# Varying an antibody Fv against a bacterial PIN domain-containing protein

The starting design is an antibody Fv set against a bacterial PIN domain-containing protein.

Target: MAEITGRELHLAKKALAIAVLAIERQPRPFQSYSDMQDMKGLLDLLVPGDIELAFYARSARIAVTGDPD

Starting design: VH: QVQLVQSGAEVKETGESLNISCKVSGNSYINLPVSWVRQMPGNGLEWMGRIDPDDSTTNYRPSFQGHVTISADKSTSTAYLQWRSLKASDTAMYYCARPEVSFPSGPSPRSVKTIWGQGTMVTVSS VL: EIVMTQSPLTLPVTPGAPASISCRSSQSVVSLYGTNKLDWYLQKPGQSPQLLIYLASDRASGVPDRFSGSGSGTDFTLKISRVEAEDVGVYYCMQFLNYQDFGQGTRLEIK

Here is the predicted structure of the unmutated complex.
């Protein structure tokens, strides 16, 4: 069985944050709301604090838009 | 199938040092942080802090910072709670706990539980 | 530190009757993604705690559907639709938005 730790877990959290942002940027009729909610919940389970969560959200904004804000 | 097995009960005197352990055994897909939780006699649960076992990053409740040290040994999958100088008010049951998140096949919802150790009773007399 | 206040502190219940436990936080426990970082635990007599509800409303693995959680922001409720003898113990809410804080506990008793 595969174990996700360290850098791999970090990249997975970042990928989830990017996916959430990508869905949020879609027009509302085309959003996969259930997928988006599940990804948000998973991030909140995997990332223990709001400061760390803000780090991933900021990283996603940079990756998708080139703008930290 | 993941279990957290804690070291045995301790009877100590004020001023002594102590190190209690929490060994993670069994298969774990995601190696999430281990928390320590205190329960003083007749009282509720109190979170003390947590450690990420991969990089040893720690976070403490401020009231415990400086009084206890949380550490881990990655090679043995063991977390530790340490006191340099015990106080009578350290008499309590101490639990370790960590989340367990698993992903069933296909689109099924995730499975979540918290795995708790059996507890280590620490008694400190003066 | 987020203060978690439970009510009632002691809850005597007739077997088969519903039960409801309130948990209020001193600050919102909603993450930047809009998720309530609020869990419910049960500690049965002589046992380690066990997770019942996570993220305010999702049942943990193996938890019967008579347990449900609801609420958002600062006000949360755990409900047991039909109390059974095995449900005796102390119920704790816990926030994990910033550090972790437990409520003081609600002792459920069969009368």

Numbering is sequential along each chain, and residues with no chain named are the target's. Heavy-chain CDR-H1 runs beside the target's N-terminus and reaches Leu46, while CDR-H3 rests on helical Leu42 and Leu45. Light-chain CDR-L1 hydrogen-bonds to Asp44 and leans on Val20, Leu43 and Leu53, and CDR-L3 meets Asp50.

All structures and binding changes here are a computational model's predictions, not observations. Each variant is compared with the template, the best design so far.

## Around the target's helix and N-terminus

Heavy-chain P99R replaces a CDR-H3 proline that has no lasting target contact. The variant is superior by the score and becomes the template. The arginine lies against Leu45, probably covering it with the hydrocarbon stretch of its long side chain.

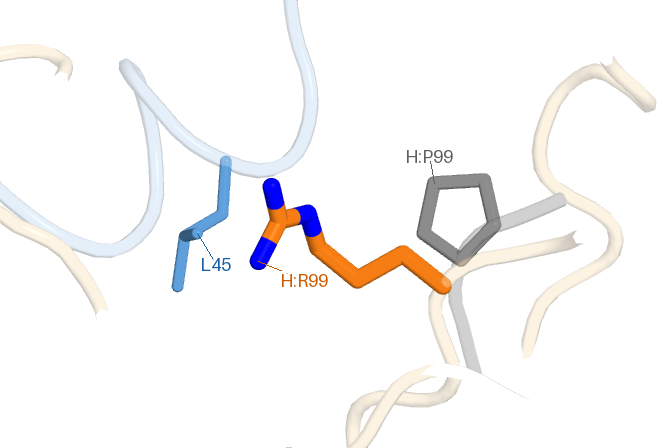
Heavy-chain P99R near Leu45, with the old side chain gray, the new one orange and target residues blue. Throughout, dashed lines are the polar contacts of just the one model drawn; the description keeps to bonds found in a majority of the models.

Heavy-chain S28M and light-chain L97F alter a serine grazing Glu3 and a leucine resting on Asp50. The prediction is level, so the template stays. Methionine only brushes Ala2 and Glu3, and phenylalanine still meets Asp50, so the added bulk apparently finds little to cover.

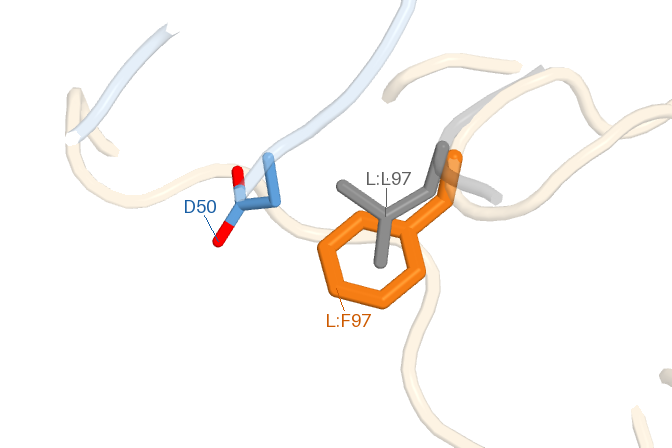
Light-chain L97F beside target Asp50.

Heavy-chain L32G and V112I change a leucine packed against Leu46 and a valine skimming Leu45. A large predicted loss follows. The model cannot place this variant reliably, so its contacts are unknown. Losing the leucine's hydrophobic cover is a plausible cause, but neither change is tested alone.

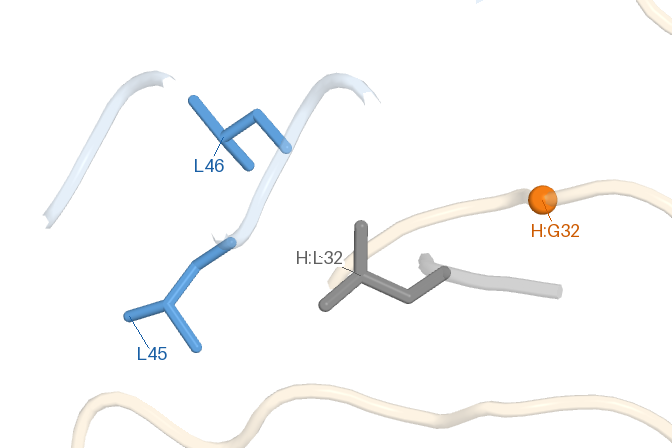
Heavy-chain L32G, with target Leu45 and Leu46.

Heavy-chain N31Y and R99K replace an asparagine touching Glu3 and Thr5 and the arginine on Leu45. The score is essentially unchanged. Tyrosine retains only Glu3, while lysine still covers Leu45, suggesting that either long side chain can serve there.

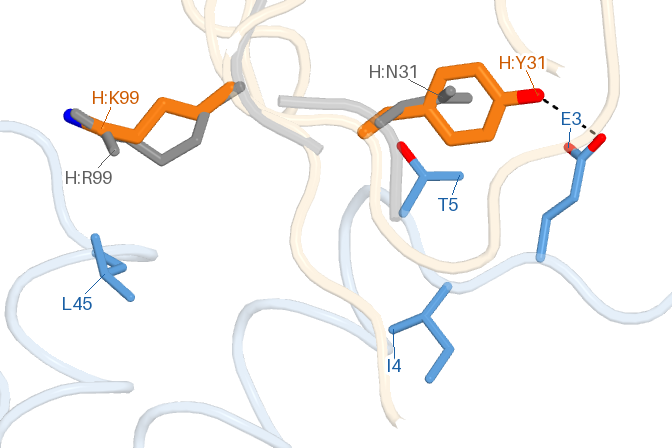
Heavy-chain N31Y and R99K, with target Glu3, Ile4, Thr5 and Leu45.

Light-chain F96W enlarges a ring at the fringe of Asp44, Leu45 and Pro48. It is neither superior nor inferior by the score. Tryptophan presses against Asp44 and Leu45, but heavy-chain Arg110 loses its hydrogen bond to the Asp38 backbone, perhaps offsetting the extra packing.

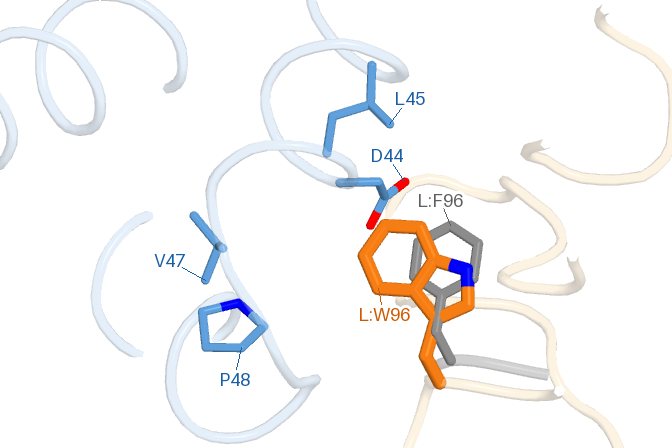
Light-chain F96W among target Asp44, Leu45, Val47 and Pro48.

Heavy-chain V101L and light-chain V30N replace one valine that grazes Leu42 and Leu45 and another with no regular contact. The variant ties with the template. Leucine reaches Leu46 and asparagine stays unengaged; the contacts do not explain why the added packing goes unrewarded.

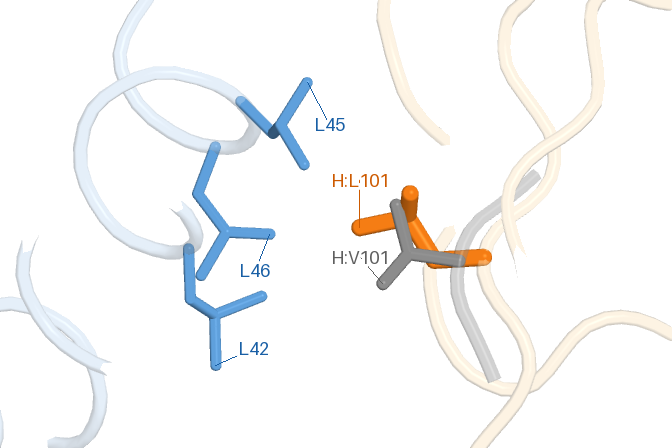
Heavy-chain V101L near target Leu42, Leu45 and Leu46.

## CDR-L1 along the helices

Light-chain L32I and T35N change a leucine lying on Leu53 and Ala54 and a threonine hydrogen-bonded to Asp44. The pair brings a predicted gain and is carried forward. Isoleucine keeps Leu53, and asparagine both bonds to and packs against Asp44. Its amide may fit this polar site better, although light-chain Lys37 loses its salt bridge and the credit cannot be divided.

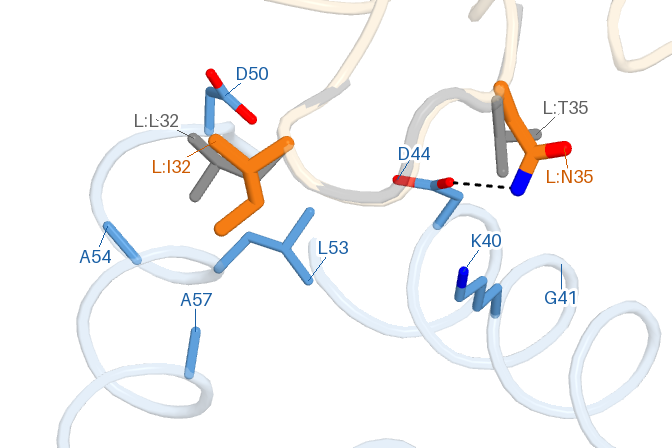
Light-chain L32I and T35N, with target residues including Asp44, Leu53 and Ala54.

Light-chain Y33Q replaces a tyrosine nestled among Val20, Lys40, Leu43 and Leu53. This variant is far inferior by the score. Glutamine keeps the other three partners and adds Asp44, but misses Val20. A slim polar side chain probably fills this largely hydrophobic patch poorly, and new polar bonds nearby do not compensate.

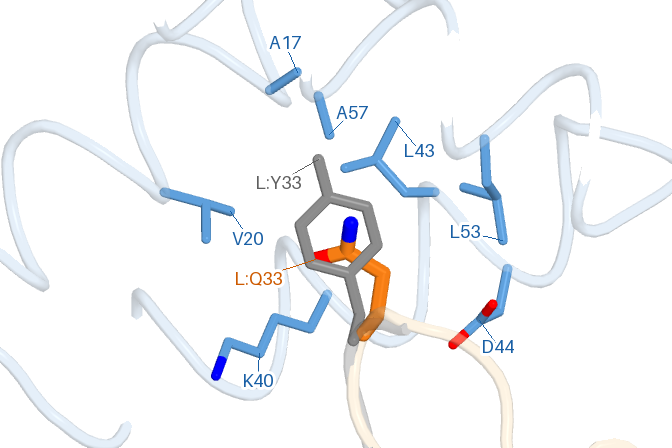
Light-chain Y33Q among target residues including Val20, Lys40, Leu43 and Leu53.

## The N-terminal contact and the Leu45 surface

Heavy-chain Y29F and R110P alter a tyrosine that touches Met1 and pairs backbones with Ile4, and an arginine that bonds to the Asp38 backbone and covers Gly41, Leu42 and Leu45. No clear gain or loss is predicted. Phenylalanine preserves the pairing and adds packing on Ile4, while proline merely brushes Leu42. The arginine's contacts may be dispensable, or offset by gains elsewhere.

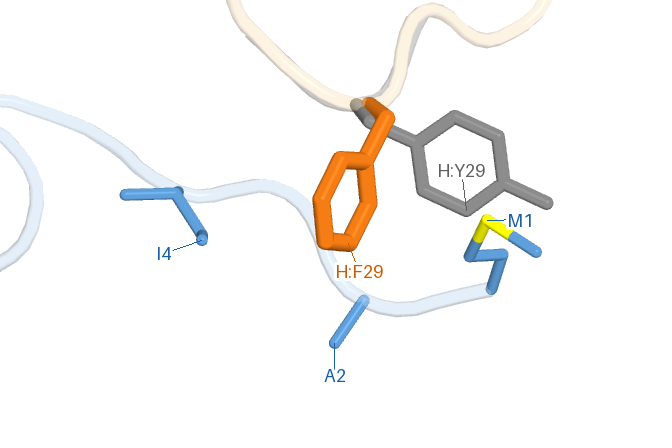
Heavy-chain Y29F beside target Met1, Ala2 and Ile4.

Heavy-chain N27D and light-chain F96D put acids in place of residues that skim Met1 and the Asp44, Leu45 and Pro48 surface, respectively. The score holds steady. The first aspartate makes no lasting contact and the second only grazes Pro48, suggesting that both positions are peripheral.

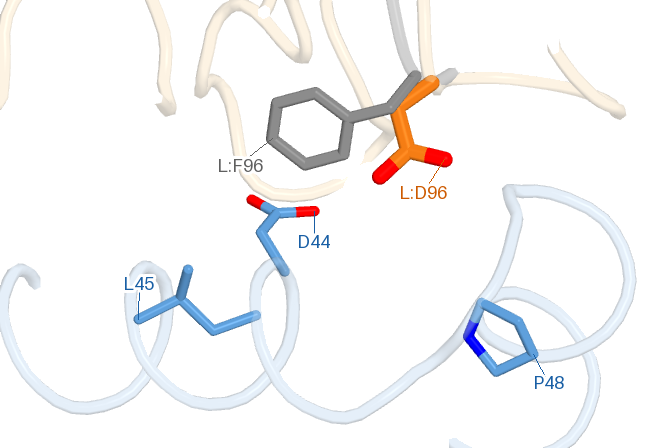
Light-chain F96D near target Asp44, Leu45 and Pro48.

Heavy-chain Y29K and V101I revisit the tyrosine by Met1 and Ile4 and the valine just short of Leu42 and Leu45. The result is a predicted gain and a new template. Lysine keeps the tyrosine's contacts, isoleucine settles onto Leu45, and the salt bridge from light-chain Lys37 to Asp44 returns. Fuller cover of Leu45 may help, as may positive charge near an acidic target, but neither change is isolated.

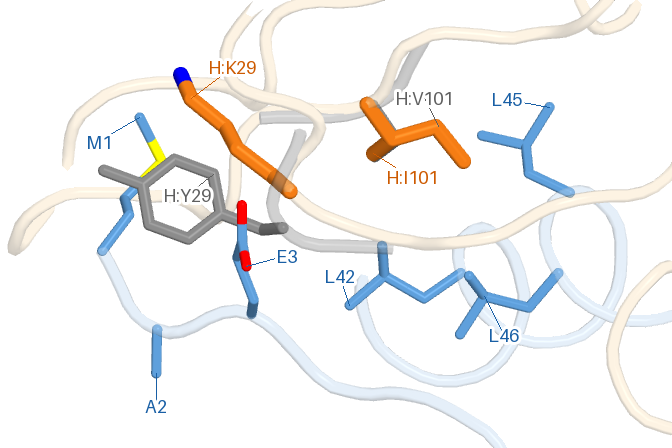
Heavy-chain Y29K and V101I, with target residues including Met1, Glu3, Leu45 and Leu46.

Heavy-chain K29R and light-chain L55W replace that lysine by Met1 and Ile4 and a leucine on Leu45. The variant is inferior by the score. Arginine reproduces the lysine's contacts, and tryptophan spreads over Gly41, Asp44 and Leu45. Its bulk may disturb the fit, since heavy-chain Arg110 loses Asp38 and Gly41 and light-chain Tyr33 loses Val20.

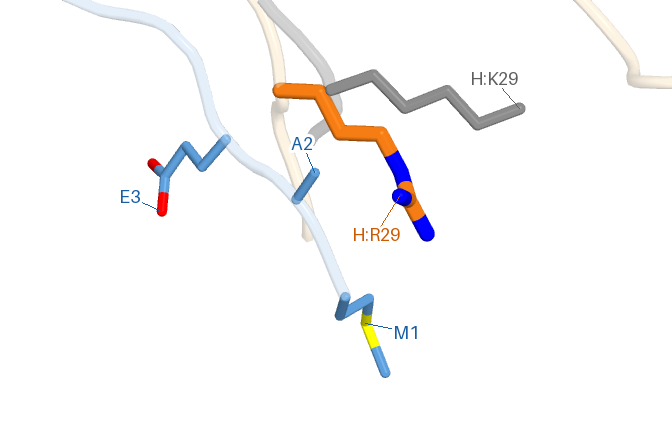
Heavy-chain K29R beside target Met1, Ala2 and Glu3.

## Asp44 and the loop beyond it

Heavy-chain S111A and light-chain K37R change a serine with no consistent contact and a lysine that forms a salt bridge with Asp44 and bonds to the Asp44 and Val47 backbones. This variant is superior by the score, and both changes enter the template. Alanine remains unengaged, while arginine keeps those bonds, adds one to the Pro48 backbone and touches Gly49. Its guanidinium group offers several hydrogen-bond donors, making it the likelier contributor.

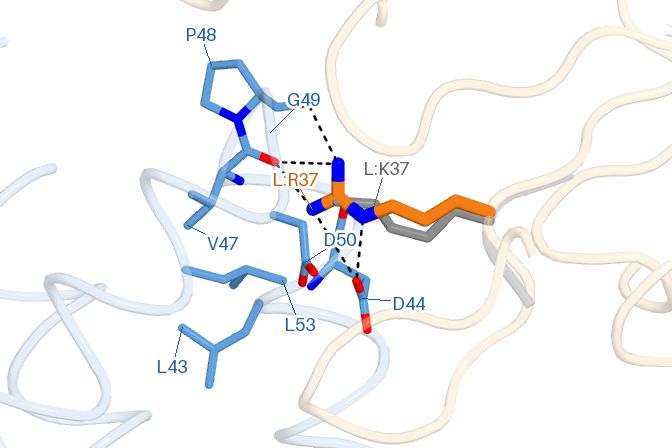
Light-chain K37R, with target residues including Asp44, Val47, Pro48 and Gly49.

Light-chain L55T and N98Q replace a leucine covering Gly41 and Leu45 and an asparagine bonded to the Asp50 and Ile51 backbones. The predicted loss is large. Threonine scarcely reaches Leu45, and glutamine only brushes Asp50. Reduced hydrophobic cover, an amide pushed out of register by one extra carbon, or both could be responsible.

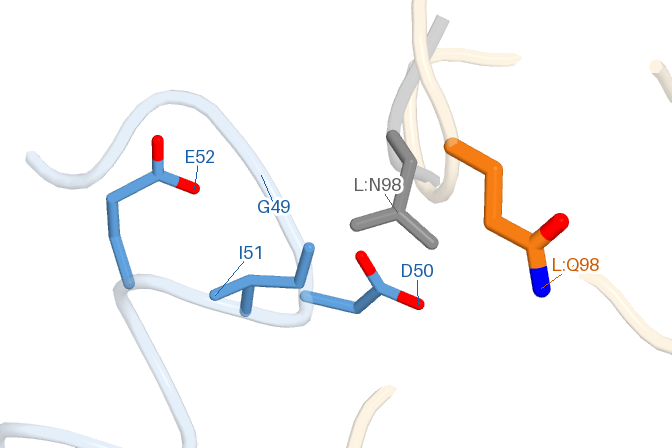
Light-chain N98Q beside target Gly49, Asp50, Ile51 and Glu52.

Light-chain I32V trims an isoleucine that touches Leu53 and Ala54 and bonds through its backbone to Asp50. The prediction is about the same, and isoleucine stays. Valine keeps all these contacts, so the extra methyl group seems to matter little.

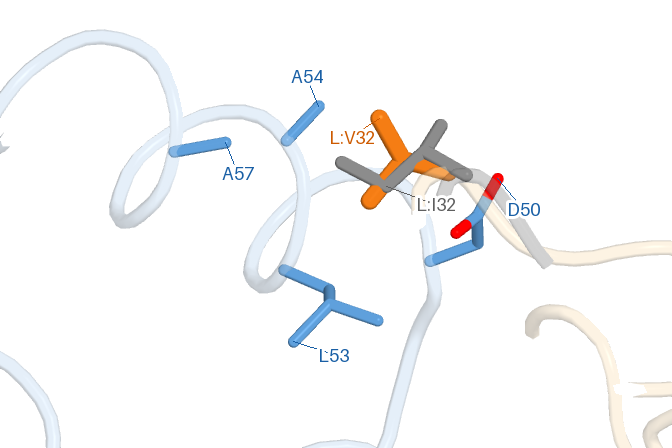
Light-chain I32V near target Asp50, Leu53, Ala54 and Ala57.

Light-chain N35T and R37K restore the starting residues in place of an asparagine bonded to Asp44 and the Lys40 backbone, and the arginine spanning Asp44 to Gly49. By the score, the variant is greatly inferior. Both residues still engage Asp44, but the Lys40, Pro48 and Gly49 contacts vanish, as do the hydrogen bonds from light-chain Asn98. The wider network of backbone bonds therefore appears to matter.

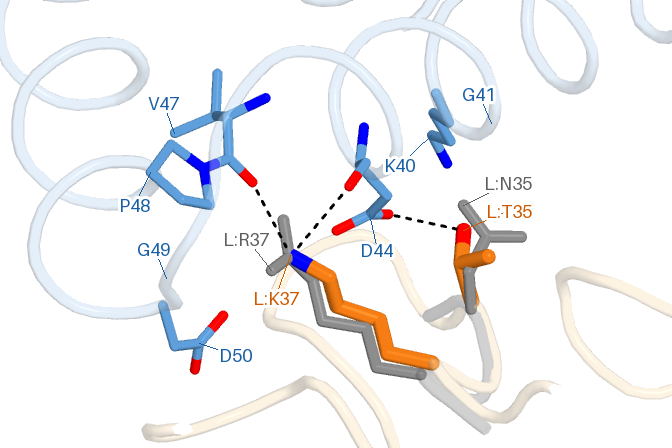
Light-chain N35T and R37K, with target residues including Lys40, Asp44, Pro48 and Gly49.

Light-chain N35G strips the side chain from that asparagine bridging Lys40 and Asp44. It yields a predicted loss. Glycine bonds to Asp44 through its backbone but gives up the packing and the Lys40 bond, supporting a role for the amide.

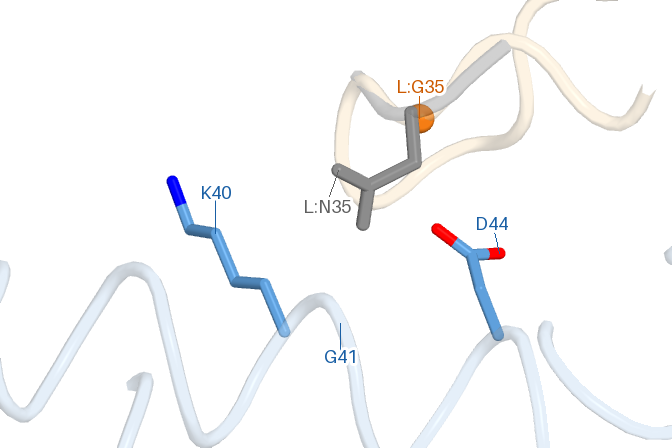
Light-chain N35G beside target Lys40, Gly41 and Asp44.

## What the target wants from a binder

The best design carries heavy-chain Y29K, P99R, V101I and S111A with light-chain L32I, T35N and K37R. It is far superior to the start by the score, and its interface is modelled with confidence.

Best design: VH: QVQLVQSGAEVKETGESLNISCKVSGNSKINLPVSWVRQMPGNGLEWMGRIDPDDSTTNYRPSFQGHVTISADKSTSTAYLQWRSLKASDTAMYYCARREISFPSGPSPRAVKTIWGQGTMVTVSS VL: EIVMTQSPLTLPVTPGAPASISCRSSQSVVSIYGNNRLDWYLQKPGQSPQLLIYLASDRASGVPDRFSGSGSGTDFTLKISRVEAEDVGVYYCMQFLNYQDFGQGTRLEIK

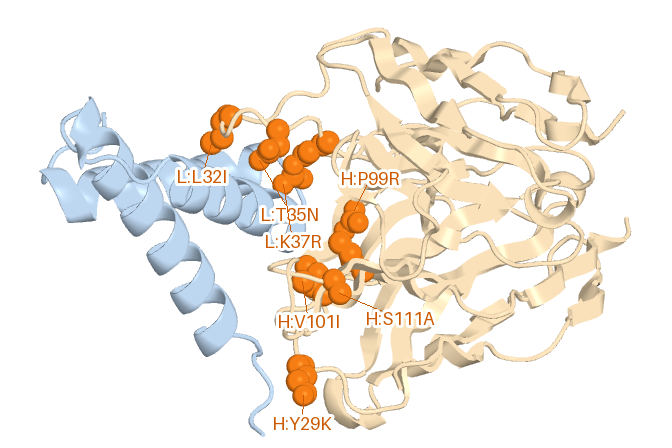
The whole final complex, with the target pale blue, the binder pale orange and side chains that differ from the start as orange spheres.

The predictions favor hydrogen-bond donors that engage both Asp44 and the surrounding backbone, supplied by light-chain Asn35 and Arg37. They also favor the aromatic ring of light-chain Tyr33 against Val20, Leu43 and Leu53, with a branched hydrophobic side chain at light-chain 32.

Leu45 and Leu46 appear to want hydrocarbon cover: a long side chain at heavy-chain 99 and, on evidence from paired changes, heavy-chain Leu32 and Ile101 and light-chain Leu55. Light-chain Asn98 seems worth keeping for the Asp50 and Ile51 backbones. Heavy-chain 29 pairs with Ile4 through its backbone and accepts varied side chains, while light-chain 96 is tolerant.

The predictions argue against glutamine at light-chain 33, glycine at light-chain 35, and reverting light-chain 35 and 37 together. Less certainly, they discourage glycine at heavy-chain 32, a much larger or smaller residue at light-chain 55, and a longer amide at light-chain 98.